The target was phospholipase D from Pseudomonadota, possibly a single domain of it: MFKKGNVKVYFNSTSILKALVRNIRSSERCYGCIAWVTHPKILDEMENTPTELIMTKHKANRWKRRIKVKFMGSGRGKKKVLMHHKFCVGFRGKTPAWVATGSFNFTKSAVRHHENCMFIEDPDIAEAFYEEFCRLKRI

The starting antibody Fv, with its heavy chain (HC) and light chain (LC) each numbered sequentially: VH: EVQLQQSGPDLVKPGASVKISCKTSGYTFTSHIMHWVKQSHGKSLEWIGGIYAYNGDASYNQKFKDKATMTVDKSSSTGYMELRSLTSEDSAVYYCTRLSFDAEFGIVFDYWGQGTLVTVSS VL: DIQMTQTTSSLSASLGDRVTITCSASQGIGKRLNWYQQKPDGTVKLLIYYASELASGVPSRFSGSGSGTDYSLTISNLEPEDIATYYCQQVQNYPWTFGGGTKLEIK

Structure prediction before any mutation:
């Protein structure tokens, strides 16, 4: 883990998973745009923390958990438009306070891959990502 | 090293207002939410609300939204809570406390002020 | 609002005893439950967070457990400094609420 000011950078997928669980746990609510969310430890924590997700329309994402979900994806073949973000925003009070973003899908397979994830504790940056979540929610 | 120092006790008349201060040291004031908690004699603790020193955003327990106003002064690292239109039901000890943002600890009040006794008498 | 209930308001025990204090929620709170100690002088200290995690500097004789609606705080090997009132708190939903407290006295 590399730290500079309010930014933590992870290249170890097991450490990314632990950091995601801890940051979600420490948030009053979370909002995520993540293409695949299937890891049971992440889903368990997102059930305990009020969470909304926008995910890729795919059968792997069709679990039965008490988490508010919207599926996205449009078009066919070469014109297919994927929801391909991998970010999660956490709130402290009324303020979006942190964002996690990188290559890491929220899956068991991602724990075995070479991935990166940044955790940015900056309310202005976190708000920019929250605004992107809100934009996608309206589509 | 983290300290929350509250103003001293107040004896006030019904209908008046009181403003309690909570001066902080040993941490970055603007990176935390300050919360306020009421404890009436012989009763449990009640959450009043919290204010984010970063931007002044406040959340109130609905029970206290017409009673309490929280503010912050970044330059002095001090939070304030004003209680208005005081009645005997407002006689209590009031605590300020810090909300932790350490991801490892979750949502907790990790440091508390010493409490401020407010007594409302005719 | 989520109501937190500590059915035992007062408890007497001997030094060295194992003491269990319970706390129940009116609905599931996802382990978002904290325990606080209030000394007779009014000083408040965090003991346990997230139902079972020990706060920094808290003796290992304190432990927490529970899930869903039912939670407990256990003090093993009771010591004189443990004379206090113990409060649970849920932080799942606003308004955040506390239990009524359990006052612990040493015989």
């Amino acid at each position: 883990m590399f730290k500079k000011g309010n930014v933590k950078v992870y290249f170890n997928s097991t450490s990314i998973l632990k950091a995601l669980v801890r940051n979600i746990r420490s948030s009053e609510r979370c909002y995520g745009c993540i293409a695949w969310v299937t890891h049971p430890k992440i889903l368990d924590e997102m059930e305990n923390t009020p969470t909304e997700l926008i995910m890729t329309k795919h059968k792997a994402n069709r679990w039965k958990r008490r988490i508010k979900v919207k599926f996205m994806g449009s078009g066919r073949g070469k014109k297919k438009v994927l929801m391909h973000h991998k970010f999660c925003v956490g709130f402290r009070g009324k303020t979006p306070a942190w964002v996690a973003t990188g290559s890491f899908n929220f899956t068991k397979s991602a724990v075995r891959h070479h991935e990166n994830c940044m955790f940015i504790e900056d309310p202005d940056i976190a708000e920019a990502f929250y605004e992107e979540f809100c934009r996608l929610k309206r589509i | 090293e983290v300290q929350l120092q509250q103003s001293g006790p107040d004896l006030v008349k019904p209908g008046a207002s009181v403003k309690i201060s909570c001066k902080t040291s040993g941490y970055t004031f603007t990176s935390h939410i300050m919360h306020w908690v009421k404890q009436s004699h012989g009763k449990s603790l009640e959450w009043i609300g919290g204010i984010y020193a970063y931007n002044g955003d406040a959340s109130y327990n609905q029970k206290f939204k017409d009673k309490a106003t929280m503010t912050v002064d970044k330059s002095s690292s001090t939070g304030y809570m004003e209680l208005r239109s005081l009645t005997s039901e407002d006689s209590a000890v009031y605590y300020c406390t810090r909300l932790s943002f350490d991801a490892e600890f979750g949502i907790v009040f990790d440091y508390w002020g010493q409490g401020t006794l407010v007594t409302v008498s005719s | 609002d989520i109501q937190m209930t500590q059915t035992t308001s007062s408890l007497s025990a001997s030094l060295g005893d194992r003491v269990t204090i319970t706390c129940s929620a009116s609905q599931g709170i996802g382990k978002r439950l904290n325990w606080y100690q209030q000394k007779p002088d009014g000083t408040v200290k965090l003991l346990i967070y997230y139902a079972s995690e020990l706060a920094s500097g808290v003796p290992s004789r304190f432990s927490g457990s529970g899930s869903g609606t039912d939670y407990s705080l256990t003090i093993s090997n009771l010591e004189p400094e443990d004379i206090a009132t113990y409060y649970c708190q849920q932080v799942q939903n606003y308004p955040w609420t506390f239990g009524g407290g359990t006052k612990l006295e040493i015989k």

Nothing here was measured, and all structures and effects on binding were computed predictions.

## Mutant 1: HC S59A/L99V

HC S59A/L99V sharply reduced predicted target engagement relative to the starting design. HC S59 in CDR-H2 had only grazed target K94, and HC L99 in CDR-H3 had grazed target E28. The mutant had no reliable bound pose, which such marginal contacts did not explain.

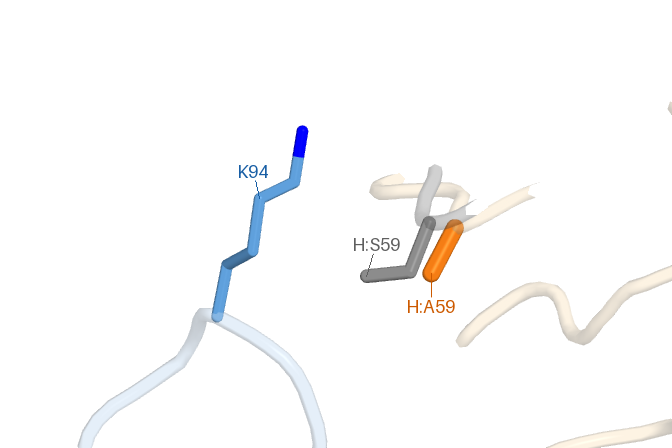
HC S59A near target K94, with the old side chain in gray, the new one in orange and target residues in blue. Dashes in these pictures mark polar contacts in a single prediction; some don't hold up in repeat predictions, and the text doesn't count them.

## Mutant 2: HC F101Q, LC R32L

HC F101Q with LC R32L seemed to hurt predicted binding badly. HC F101 in CDR-H3 had rested against target R92. LC R32 in CDR-L1 had hydrogen bonded to target T49 and the backbone of target R25 and S27, bonds a leucine side chain cannot make. That was a plausible cause, but no dependable pose emerged and the changes were not separated.

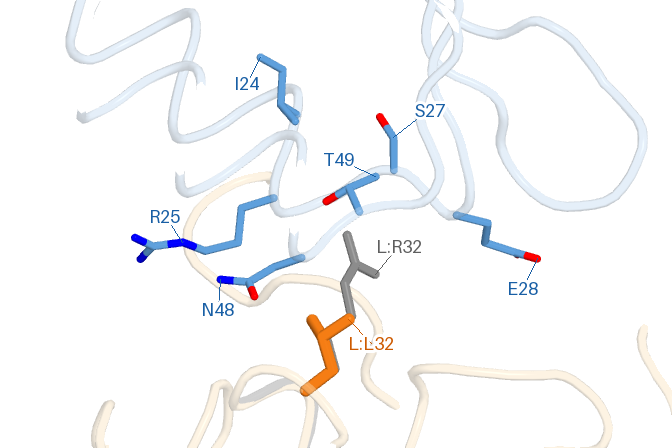
LC R32L near target R25, S27 and T49, with the mutant laid onto the earlier pose.

## Mutant 3: HC F101E, LC Y50L

Next came HC F101E with LC Y50L, which greatly worsened modelled binding. LC Y50 in CDR-L2 had lain against target R25 and hydrogen bonded to target E45, and leucine offered neither the ring nor the hydroxyl. A glutamate at HC 101 could in principle have paired with target R92, but the pose was too uncertain to tell.

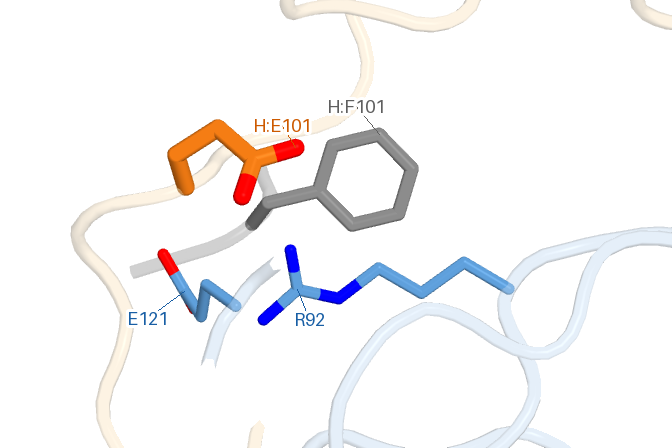
HC F101E near target R92 and E121, with the mutant laid onto the earlier pose.

## Mutant 4: HC G106Q/I107L

Benchmarked against the starting design, HC G106Q/I107L ranked far lower for predicted binding. In CDR-H3, HC G106 had skimmed target R25 and S26, while HC I107 had packed against target S26 and E28. No convincing pose remained, perhaps because glutamine crowded the loop or leucine's different branching spoiled the fit.

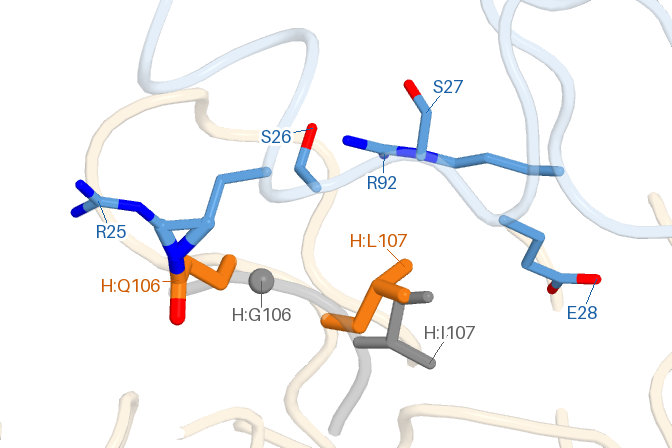
HC G106Q/I107L near target R25, S26 and E28.

## Mutant 5: HC Y54H

For HC Y54H, predicted affinity declined steeply. This CDR-H2 tyrosine had sat against P123 in a target helix, and the histidine mutant could not be placed reliably. Aromatic rings stack well on proline, so the smaller, more polar imidazole may have been a poor substitute.

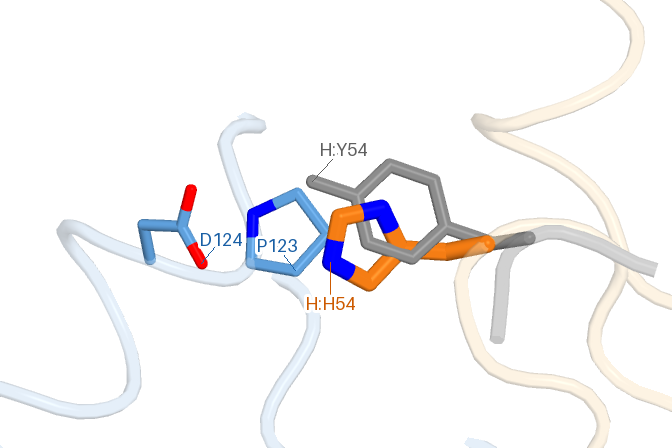
HC Y54H near target P123 and D124.

## Mutant 6: HC Y52R/I107L

With HC Y52R/I107L, modelled engagement fell far below that of the starting design. HC Y52 in CDR-H2 had packed against target T95, and the mutant had no trustworthy pose. Arginine brought positive charge near target R92, a possible source of repulsion. However, HC I107L was also in mutant 4 and could have contributed both times.

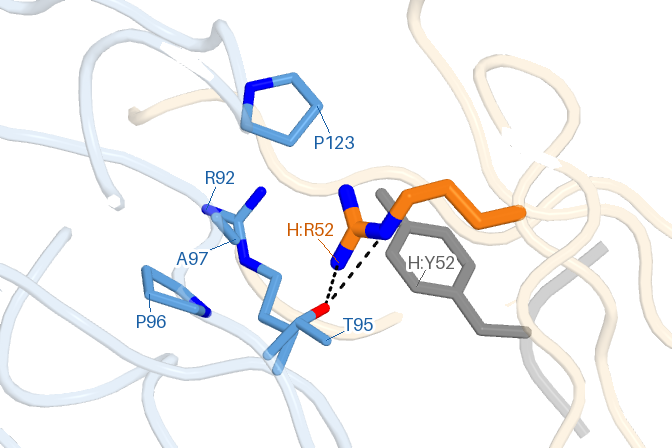
HC Y52R near target R92, T95 and P123.

## Mutant 7: LC G30R

LC G30R appeared to do severe harm to predicted binding. The CDR-L1 glycine had made only glancing contact with target N48, yet replacing it left no credible pose. Arginine may have been too bulky, or the loop may have needed glycine's backbone freedom.

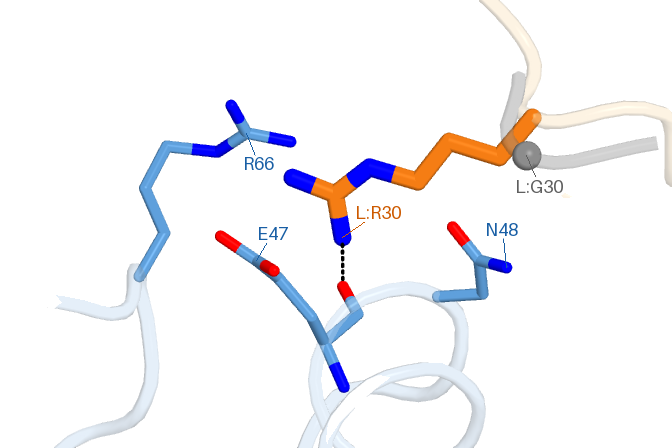
LC G30R near target E47, N48 and R66.

## Mutant 8: HC D57S/F105G

Then came HC D57S/F105G, which improved predicted binding. HC D57 in CDR-H2 had packed against target K94, whereas serine only brushed target K94 and T95. HC F105 in CDR-H3 had lacked a steady contact, and glycine lightly touched target R22 and S26.

Elsewhere, LC E53 gained a salt bridge to target R25, while HC E104 lost its bridge to target R22 and LC Q92 lost its bond to the target N48 backbone. Removing an unengaged ring may have let the loop settle, though neither change was tested alone. Both were carried forward.

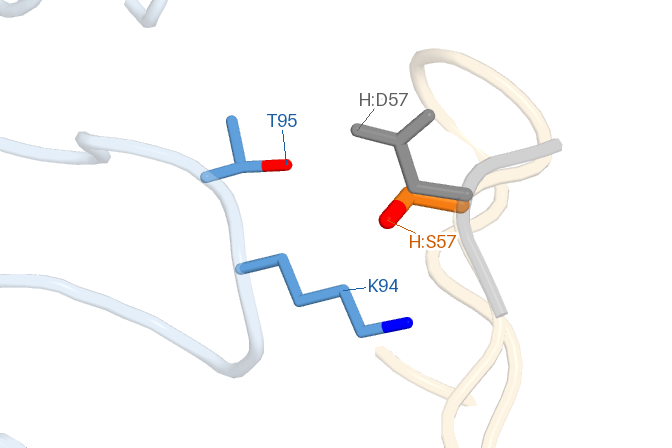
HC D57S near target K94 and T95.

## Mutant 9: HC I33H/F101Y

Compared with the best design so far, HC I33H/F101Y ranked higher for modelled binding. In CDR-H1, HC I33 had packed against target R92, while histidine only grazed target R92 and G93. Tyrosine at HC 101 kept the packing on target R92, and also packed against and hydrogen bonded to target E28. LC Q92 regained its bond, although HC I107 lost its packing on target E28. The added hydroxyl may have helped, but credit belonged to the pair, and both changes were kept.

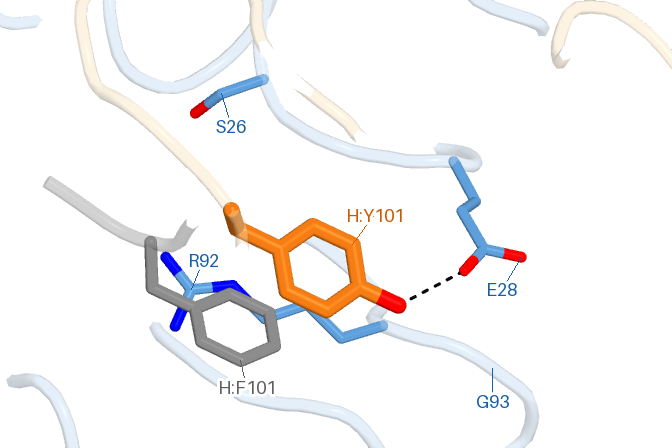
HC F101Y near target E28 and R92.

## Mutant 10: LC Y94W/W96L

For LC Y94W/W96L, computed affinity dropped far below that of the best design so far. Both CDR-L3 residues had faced target E28. Tryptophan at LC 94 retained a hydrogen bond to it and added packing, but leucine at LC 96 made no steady contact. HC Y101 also lost hold of target E28, and LC R32 lost its bond to the target R25 backbone. New CDR-H3 contacts apparently did not compensate.

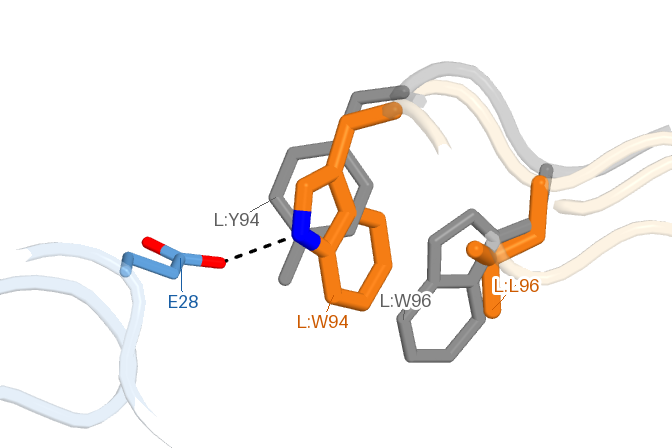
LC Y94W/W96L near target E28, with the old binder laid onto the new pose.

## Mutant 11: HC Y101G, LC W96R

HC Y101G with LC W96R greatly reduced predicted engagement relative to the best design so far. Glycine gave up the tyrosine's contacts with target E28 and merely brushed target S26, R92 and E121. Arginine at LC 96 replaced ring packing with a salt bridge to target E28, while LC Q92 lost its backbone partner. Charge pairing evidently was not enough, perhaps because two rings had left the same patch.

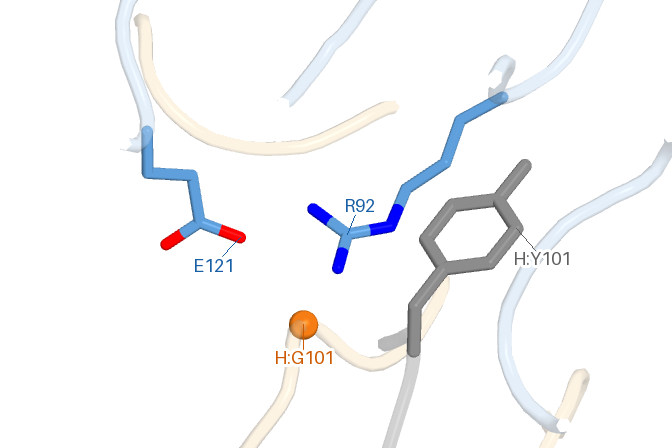
HC Y101G near target R92 and E121, with the old binder laid onto the new pose.

## Mutant 12: HC Y101N

HC Y101N seemed to help predicted binding. Asparagine surrendered the tyrosine's bond to target E28 and its packing, making a backbone hydrogen bond with target R92 instead. HC A103 now packed against target E121, HC E104 formed a salt bridge with target K8, and HC Y54 bonded to target D124. The smaller residue probably let CDR-H3 reseat, so a ring was not essential here. This became the best design so far.

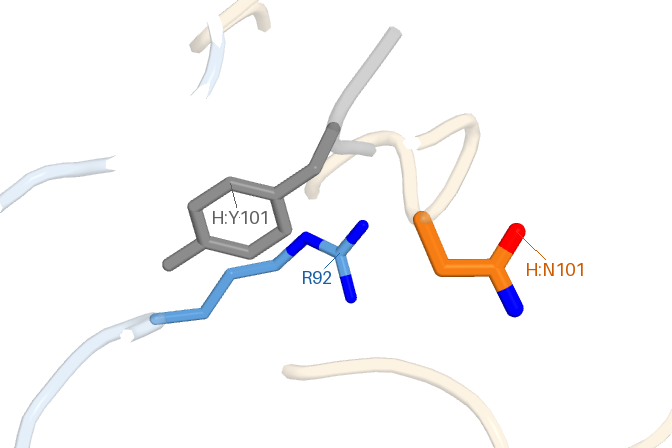
HC Y101N near target R92, with the old binder laid onto the new pose.

## Mutant 13: HC G106T

Next was HC G106T, which made modelled binding much worse. Glycine had just touched target S26, and threonine added a hydrogen bond to the target R25 backbone. However, HC A103 lost target E121, and HC E104 lost target K8 and Y10. As mutant 4 had also suggested, a side chain here may have distorted the loop.

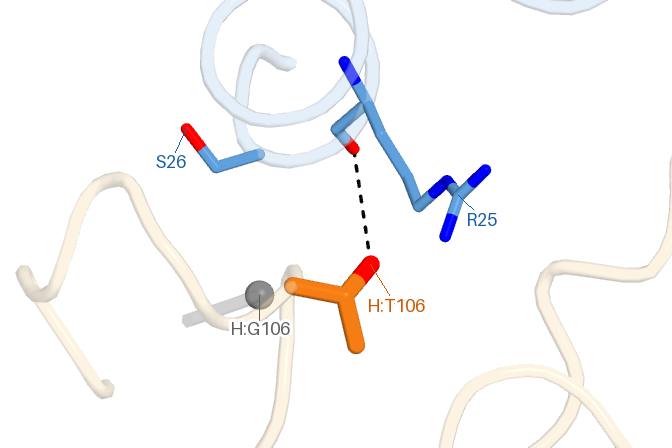
HC G106T near target R25 and S26.

## Mutant 14: HC S59D, LC E53L

Set against the best design so far, HC S59D with LC E53L ranked lower for predicted binding. Aspartate at HC 59 turned a faint contact with target K94 into packing. LC E53 in CDR-L2 had formed salt bridges with target R22 and R25, whereas leucine only skimmed R25. HC A103 and E104 also lost target E121, K8 and Y10. Removing the acid from beside the arginines was a likely cause, though it was not isolated.

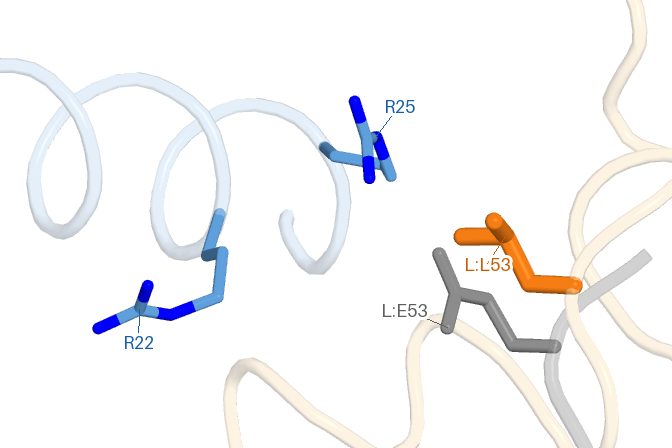
LC E53L near target R22 and R25.

## Mutant 15: LC Q92E

For LC Q92E, predicted affinity fell sharply. The CDR-L3 glutamine had hydrogen bonded to the target N48 backbone, while glutamate made no steady contact. An amide can donate to a backbone carbonyl and a carboxylate cannot, which probably mattered. HC H33 also shifted from target R92 toward G93 and T95, and HC N55 lost its bond to target T95.

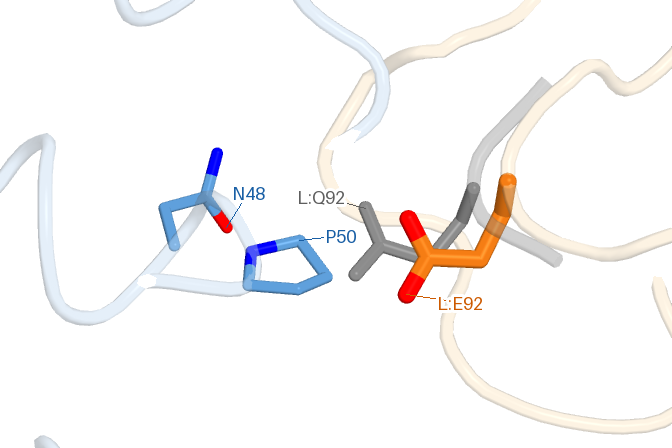
LC Q92E near target N48 and P50.

## What the predictions favored

The best design overall was mutant 12, carrying HC I33H/D57S/F101N/F105G and an unchanged LC. It had a confidently modelled interface and ranked far above the start for predicted binding.

Its sequence was: VH: EVQLQQSGPDLVKPGASVKISCKTSGYTFTSHHMHWVKQSHGKSLEWIGGIYAYNGSASYNQKFKDKATMTVDKSSSTGYMELRSLTSEDSAVYYCTRLSNDAEGGIVFDYWGQGTLVTVSS VL: DIQMTQTTSSLSASLGDRVTITCSASQGIGKRLNWYQQKPDGTVKLLIYYASELASGVPSRFSGSGSGTDYSLTISNLEPEDIATYYCQQVQNYPWTFGGGTKLEIK

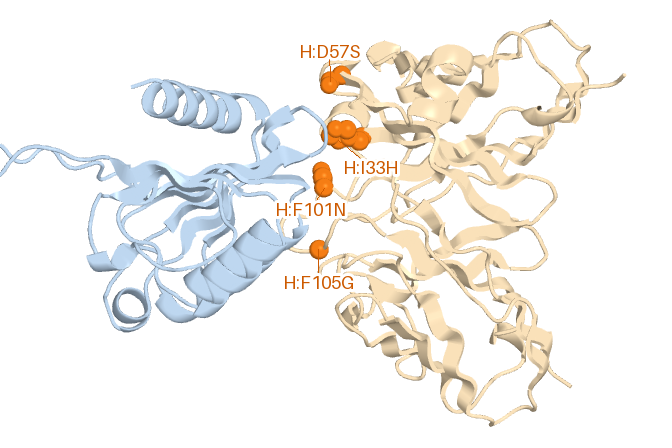
The final complex, with the target in pale blue, the binder in pale orange and side chains that differ from the start as orange spheres.

The predictions favored acids at LC 53, facing target R22 and R25, and at HC 104, facing target K8 and Y10. Hydrogen bond donors suited the exposed target backbone, with LC R32 at target R25 and S27, and LC Q92 at target N48. Aromatics covered target R25 (LC Y50), E28 (LC Y94 and W96), T95 (HC Y52) and P123 (HC Y54), while HC I107 lay along target S26 to E28. Near target R92, asparagine at HC 101 was preferred to tyrosine, alongside HC H33. Several of these preferences rested only on contacts or paired changes.

The models argued against replacing the glycines at HC 106 and LC 30, shrinking the HC Y54 ring, or making LC 92 acidic. They also disfavored gaining a local hydrogen bond or salt bridge at the expense of surrounding contacts.